# Designing a minibinder against an Enterobacteriaceae RNA-binding protein

A phenylalanine in one of the target's loops is the landmark of this site, with binder side chains gathered around it. The target is an RNA-binding protein from Enterobacteriaceae, and the binder is a 93-residue minibinder. All structures here are computer models, and every effect on binding is predicted from them rather than measured.

Target sequence: MCQLRVRVLLADNREELLDEVTHIACDADKVTISRLFEADRELFGFEIKEIDCMHSRVLVTPRAAG

Starting binder: SGEAEAEASVAKLSEAQMDKMMRRYKKGVSIAREANKRAGLEKSVKVLEEIDRMIDEFKGASEKEKRRISVDMKLFMRKNRRHANFYQIHINQ

At the start, three binder helices surround that landmark, target Phe37. A binder loop lies against target Met1 to Leu4, and a binder strand pairs with target Thr22 to Cys26. A script chooses the replacements. Each candidate is built on the working design, the best so far, and takes its place only if predicted to bind better.

## V10A, R82F and F86P

Binder Val10 packs against target Phe37, while in the loop Arg82 grazes target Met1 and Cys2 and Phe86 rests on target Thr22. Relative to the working design, the three replacements seem to disfavor complex formation, and they are dropped.

Ala10 and Pro86 hardly reach the old partners, and Phe82 only brushes target Met1. Binder Ser9 and Tyr25 also lose their hydrogen bonds to the Phe37 backbone. New packing elsewhere apparently fails to compensate, though no one replacement can be blamed.

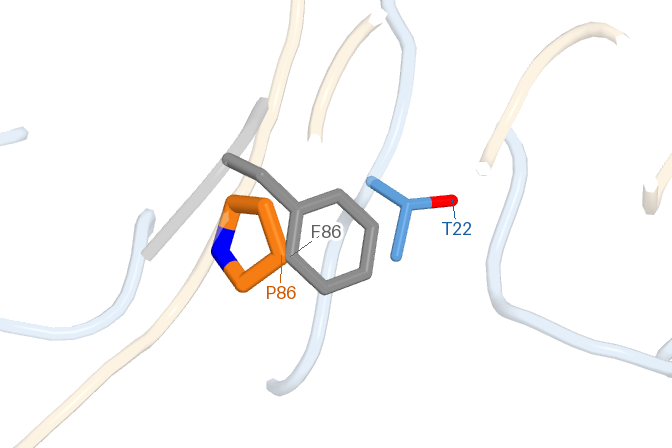
F86P beside target Thr22, with the old side chain in gray, the new one in orange and target residues in blue. The close-ups each come from a single predicted structure, whose polar contacts are dashed; only those that persist from model to model count as bonds in the text.

## R24Q and I91P

Binder Arg24, on the second helix, lies against target His23 and hydrogen-bonds to Ser34. Ile91, in the strand, packs on target Cys26. One would expect this candidate to bind more weakly than the working design.

Gln24 finds no lasting partner, Pro91 meets target Ile51 instead, and binder Asn92 loses its hydrogen bond to target Asp27. Glutamine's shorter reach and proline's poor fit in a strand could both contribute.

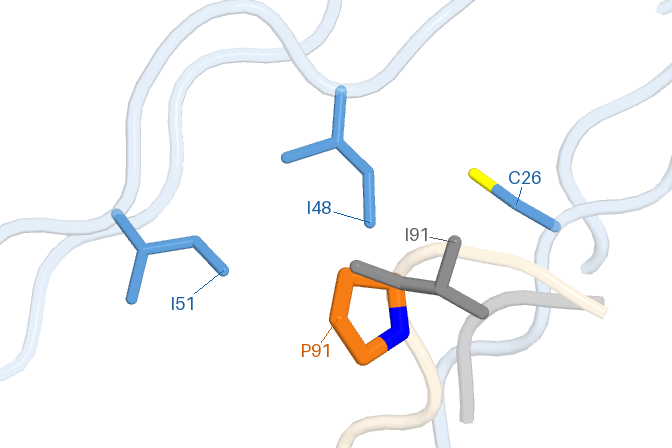
I91P with target Cys26, Ile48 and Ile51.

## A84H and Q88N

Binder Ala84 hydrogen-bonds through its backbone to target Gln3, and Gln88 pairs backbone to backbone with target Thr22 and Ile24. Together the replacements are predicted to reduce affinity.

Asn88 keeps the pairing and adds packing on target His23. His84, however, loses the Gln3 bond and only skims target Cys2, and the bond from binder Met77 to Gln3 goes too. A displaced loop is a plausible cause, although the two changes are not separated here.

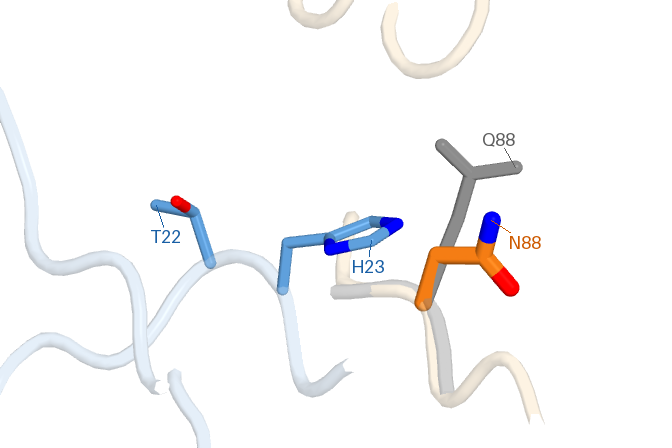
Q88N with target Thr22 and His23.

## S70F, Q88G and N92P

Binder Ser70, on the fourth helix, touches target Phe37. Gln88 and Asn92 hold the two ends of the strand pairing, with Asn92 bonded to target Cys26 and Asp27. This set appears to disfavor complex formation strongly.

No reliable bound arrangement emerges, so any explanation rests on chemistry. Glycine loosens a strand, proline lacks the amide hydrogen used in pairing, and a ring at position 70 may crowd Phe37.

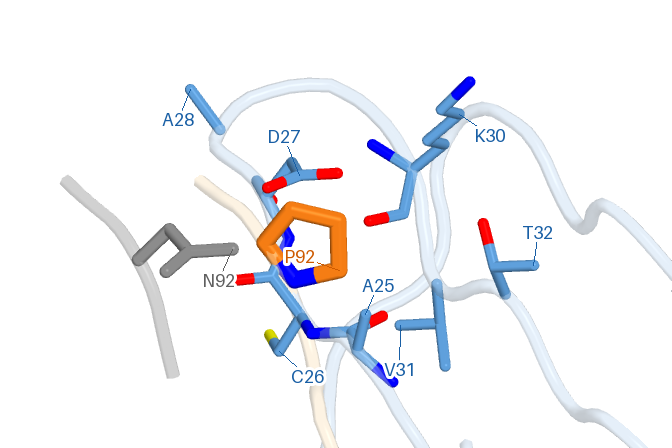
N92P, with the variant laid onto the earlier design's pose, near target Ala25, Cys26 and Asp27.

## R24P, R81H and N85H

Binder Arg24 contacts target His23 and Ser34. In the loop, Arg81 packs on target Gln3 and forms a salt bridge with Glu20, while Asn85 lies along target Met1 to Gln3. One would expect far weaker binding from this candidate.

The model cannot place it with confidence. Proline may disrupt the second helix, and a short, mostly neutral histidine is unlikely to reproduce the Arg81 salt bridge.

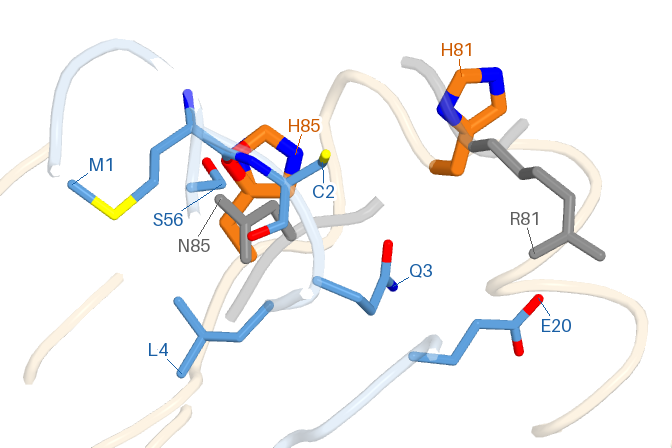
N85H and R81H near target Met1 to Leu4, Glu20 and Ser56.

## S70D, F86H and Q88S

Binder Ser70 sits against target Phe37, Phe86 covers target Thr22, and Gln88 begins the paired strand. The combination is predicted to cut affinity sharply.

Its position on the target is uncertain. Burying aspartate's charge against an aromatic ring would be costly, and histidine offers less hydrophobic surface than phenylalanine, but the share due to each replacement is unknown.

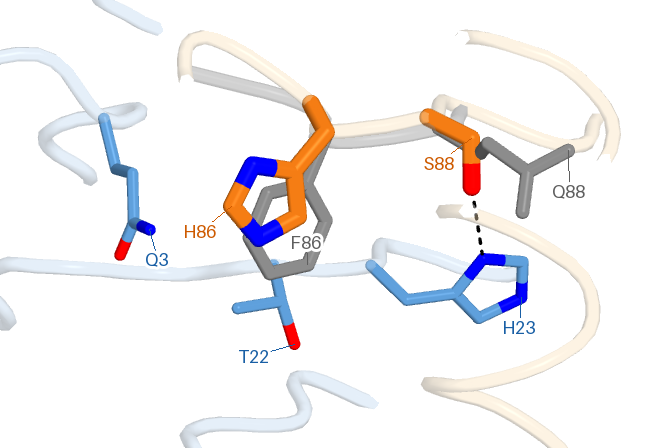
Q88S and F86H with target Gln3, Thr22 and His23.

## Y87E, I91V and Q93R

Binder Tyr87 packs on target Leu4 and Thr22, Ile91 packs on target Cys26, and the terminal Gln93 has no stable partner. Compared with the working design, these replacements seem to hinder complex formation.

Glu87 and Val91 keep the same neighbors, and Arg93 stays free. Nearby, binder Lys74 loses its salt bridge to target Glu20, and Met77 and Arg81 let go of target Gln3. A carboxylate may be a poor substitute for a ring beside Leu4.

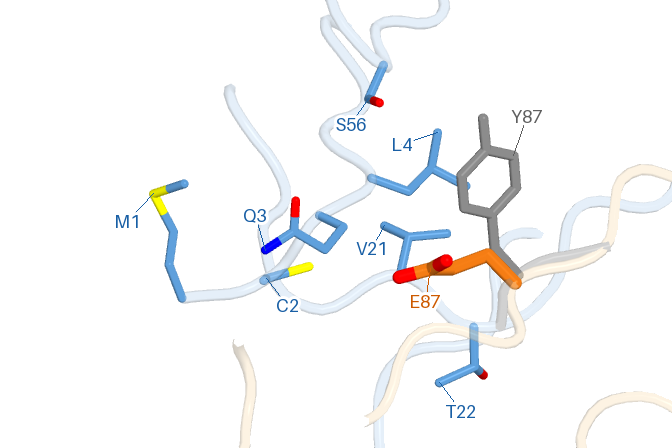
Y87E with target Met1 to Leu4, Val21, Thr22 and Ser56.

## Q88E

Binder Gln88 engages target Thr22 and Ile24 through its backbone. The glutamate variant would be expected to bind less tightly than the working design.

The pairing survives, but neighboring Ile89 stops packing on target Ile24. The side chain thus seems to matter even where the backbone makes the bonds. Added negative charge may suit this acid-rich target poorly, though the contacts do not establish that.

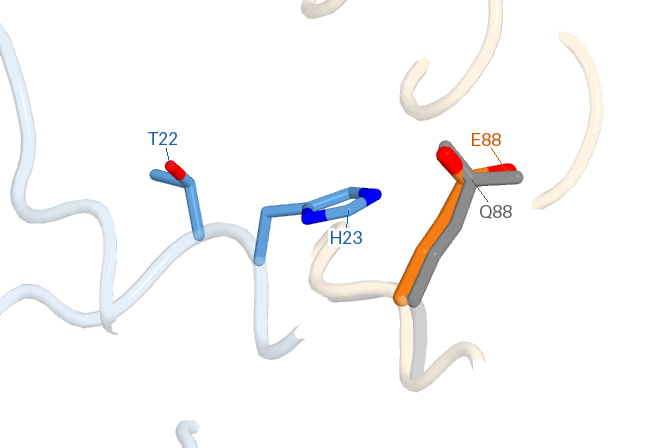
Q88E with target Thr22 and His23.

## A84L

Binder Ala84 sits in the loop, its backbone bonded to target Gln3. Leucine here is predicted to be an affinity-reducing change.

Leu84 loses that bond and only grazes target Met1 and Cys2. Binder Met77 and Arg81 also part from Gln3, and Lys74 from target Glu20. The resemblance to the A84H candidate suggests that a bulky side chain here pushes the loop out of position.

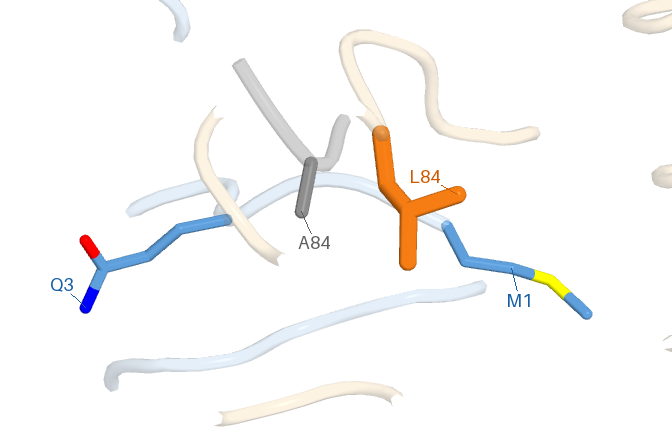
A84L with target Met1 and Gln3.

## M21A and Y87H

Binder Met21 reaches from the second helix to target Phe37, and Tyr87 lies on target Leu4 and Thr22. The pair appears to disfavor complex formation.

Ala21 makes no lasting contact, while His87 retains both partners. Binder Arg24 gains a salt bridge to target Asp40, but the links to target Gln3 and Glu20 lost in the Y87E candidate disappear again. Tyrosine may help position this region, although M21A could also contribute.

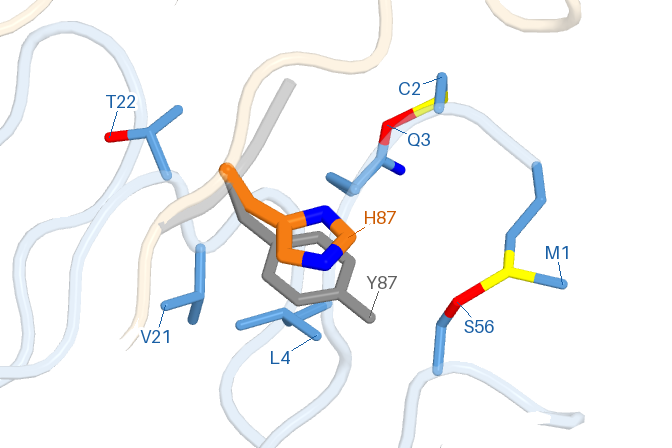
Y87H with target Met1 to Leu4, Val21, Thr22 and Ser56.

## M77P

Binder Met77, on the fourth helix, packs on target Leu36 and hydrogen-bonds through its backbone to target Gln3. One would expect the proline variant to bind much more weakly.

The model gives no dependable placement. Proline probably distorts the helix that also presents binder Met73, Lys74 and Arg78 to the target, so the damage could spread well beyond one contact.

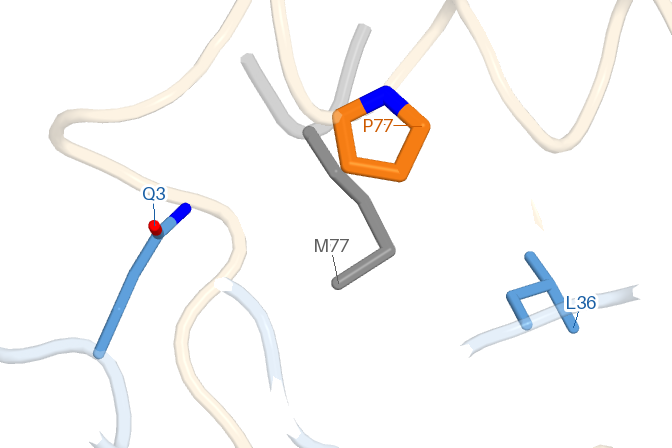
M77P with target Gln3 and Leu36.

## R24K, K74A and M77R

Binder Arg24 meets target His23 and Ser34. Lys74 forms salt bridges with target Glu20 and Glu38 and, like Met77, packs on target Leu36. This candidate is predicted to lose a great deal of affinity.

No convincing complex forms in the model. Alanine cannot make those salt bridges, arginine would bring charge to hydrophobic Leu36, and lysine offers fewer hydrogen-bonding options than arginine. Any of these might matter.

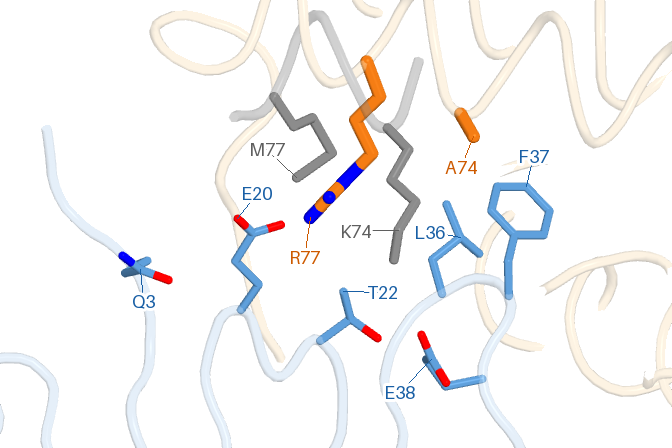
K74A and M77R with target Gln3, Glu20, Thr22 and Leu36 to Glu38.

## S70F, Q88N and I89W

Binder Ser70 touches target Phe37, Gln88 pairs with the target strand, and Ile89 packs on target Ile24 and Ile51. Relative to the working design, the trio seems to disfavor complex formation heavily.

The binder shifts on the target. Phe70 still meets Phe37, but Asn88 abandons the pairing for target Met1, and Trp89 moves to target Cys2, Leu4, Thr22 and Ser56. Asn88 kept the pairing in an earlier candidate, so the added bulk at 70 or 89 is the likelier cause.

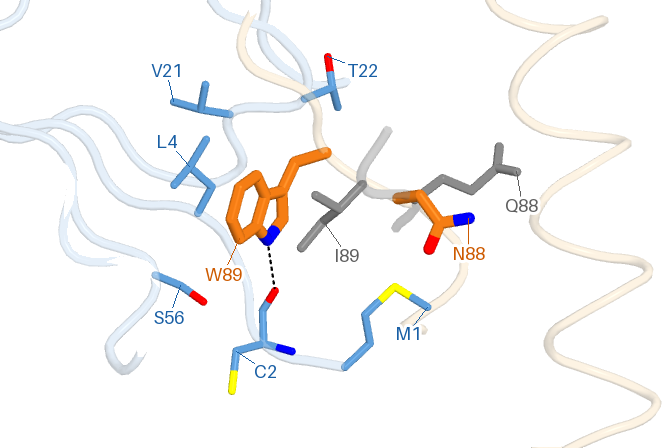
I89W and Q88N, with the old binder laid onto the new pose, near target Met1, Cys2, Leu4 and Thr22.

## F86R, Y87R and N92D

Binder Phe86 and Tyr87 cover target Thr22, with Tyr87 also on Leu4, and Asn92 bonds to target Cys26 and Asp27. Far weaker binding would be expected from this candidate.

Its bound arrangement is unresolved. Arginines are probably poor stand-ins for the rings on this uncharged patch, and Asp92 could repel target Asp27.

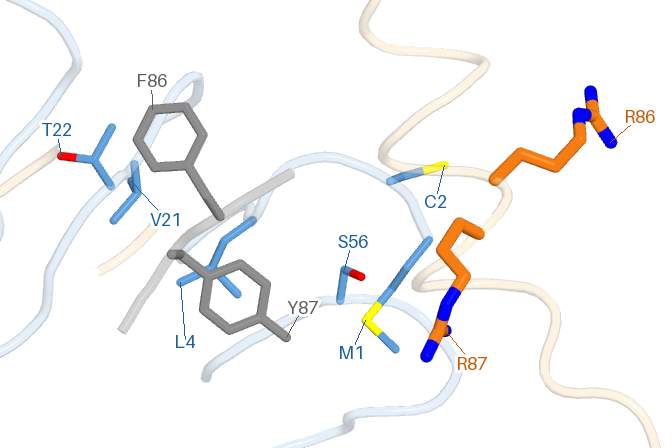
Y87R and F86R, with the variant laid onto the earlier design's pose, near target Leu4, Val21 and Thr22.

## R24Y, H83V and Y87I

Binder Arg24 engages target His23 and Ser34, His83 just brushes target Met1, and Tyr87 packs on target Leu4 and Thr22. The predicted effect is a large drop in affinity.

The model settles on no trustworthy placement, leaving no contacts to explain the result. If position 87 is responsible, hydrophobicity alone may be insufficient there.

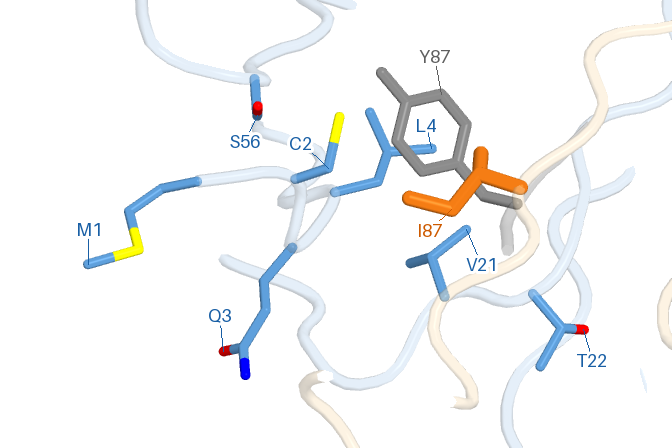
Y87I with target Met1 to Leu4, Val21, Thr22 and Ser56.

## A4E and V10W

Both positions are on the binder's first helix, where Ala4 has no stable target contact and Val10 packs on target Phe37. The replacements seem to favor complex formation, and this candidate becomes the working design.

Glu4 remains free, and Trp10 packs on Phe37. Binder Leu13 gains target Ala39 and Arg24 a salt bridge to Asp40, while Ser9 loses its hydrogen bonds and Lys74 its bridge to target Glu20. The broad indole ring plausibly covers Phe37 better than valine, though a contribution from Glu4 cannot be excluded.

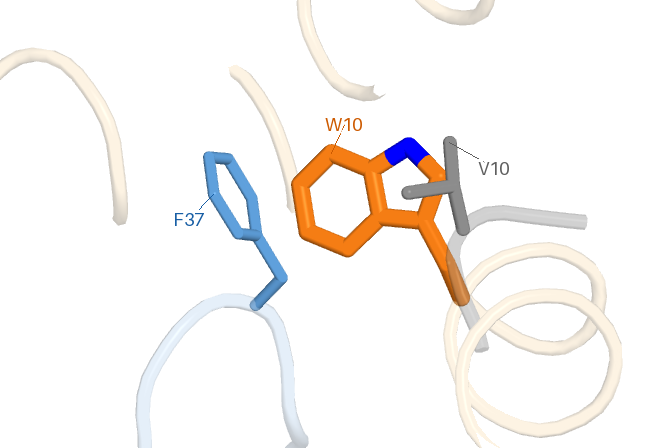
V10W beside target Phe37.

## M21I

Binder Met21 packs on target Phe37, now alongside Trp10. One would expect the isoleucine variant to bind more tightly than the working design, and it is carried forward.

Ile21 only grazes target Glu38. Binder Met77 gains contact with Phe37 as Met22 loses it, and Gln88 stops packing on target His23. These contacts do not readily explain the gain; perhaps the shorter side chain lets its neighbors settle better.

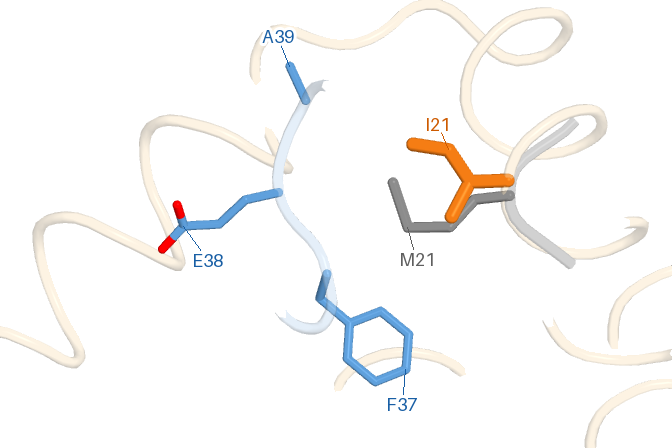
M21I with target Phe37, Glu38 and Ala39.

## S30N, M77Y and N85V

In the working design, binder Ser30 has no stable target partner, Met77 packs on target Leu36 and Phe37, and Asn85 hydrogen-bonds to the backbone of target Gln3. The set is predicted to enhance affinity, and all three replacements are kept.

Tyr77 packs on target Gln3, Glu20 and Leu36 and hydrogen-bonds to Gln3. Val85 packs on target Met1 and Cys2, while Asn30 stays free. Binder Met22 returns to Phe37, and Arg81 gains a backbone bond to Gln3 as Phe86 loses one. Tyrosine's ring and hydroxyl may suit this mixed polar and hydrophobic patch, but the credit cannot be divided.

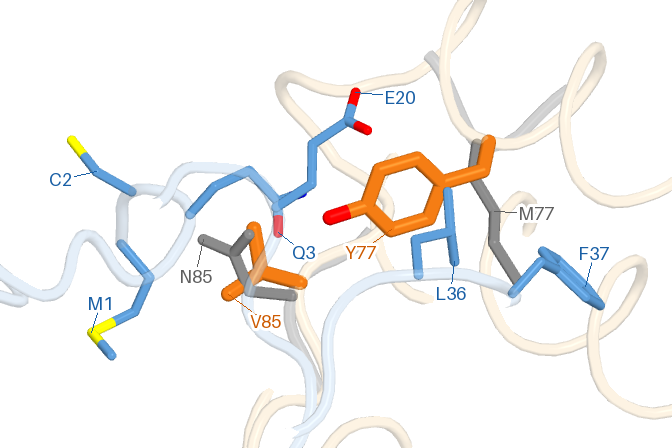
M77Y and N85V with target Met1 to Gln3, Glu20, Leu36 and Phe37.

## The resulting design

The best design carries A4E, V10W, M21I, S30N, M77Y and N85V. It is predicted to bind far better than the starting binder, and its interface is modelled with confidence.

Final binder: SGEEEAEASWAKLSEAQMDKIMRRYKKGVNIAREANKRAGLEKSVKVLEEIDRMIDEFKGASEKEKRRISVDMKLFYRKNRRHAVFYQIHINQ

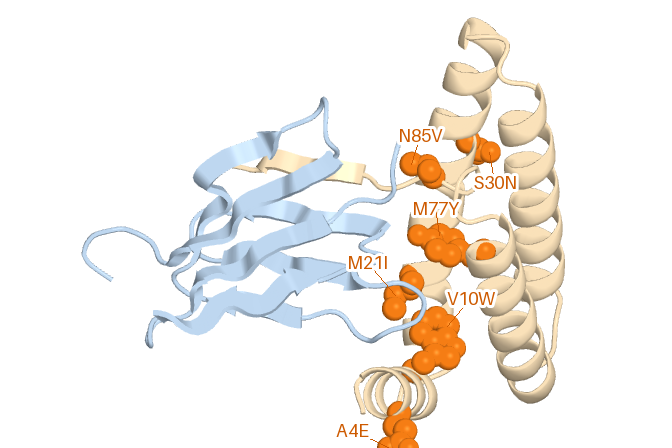
The whole final complex, with the target in pale blue, the binder in pale orange and side chains that differ from the start as orange spheres.

## What the target wants from a binder

The predictions favor enclosing target Phe37 with aromatic and hydrophobic side chains: binder Trp10, Met22, Tyr25 and Met73, with small Ser70 alongside. Position 21 does better as isoleucine in that setting, without packing on the ring. Binder Arg24 supplies a long, positive side chain for target His23, Ser34 and Asp40, as Arg78 does for Glu20.

Near the target's N-terminus, the favored arrangement has tyrosine at binder position 77, small alanine at 84, valine at 85 and aromatic rings at 86 and 87. Binder residues 88 to 92 pair with target Thr22 to Cys26, with neutral Gln88, aliphatic Ile89 against target Ile24 and Ile51, and Asn92 bonded to Asp27.

Single replacements argue most directly against proline at 77, bulk at 84 and negative charge at 88. Combined replacements suggest, less certainly, avoiding proline or glycine in the strand, bulk or charge at 70, tryptophan at 89, and the loss of Arg24 or either loop ring.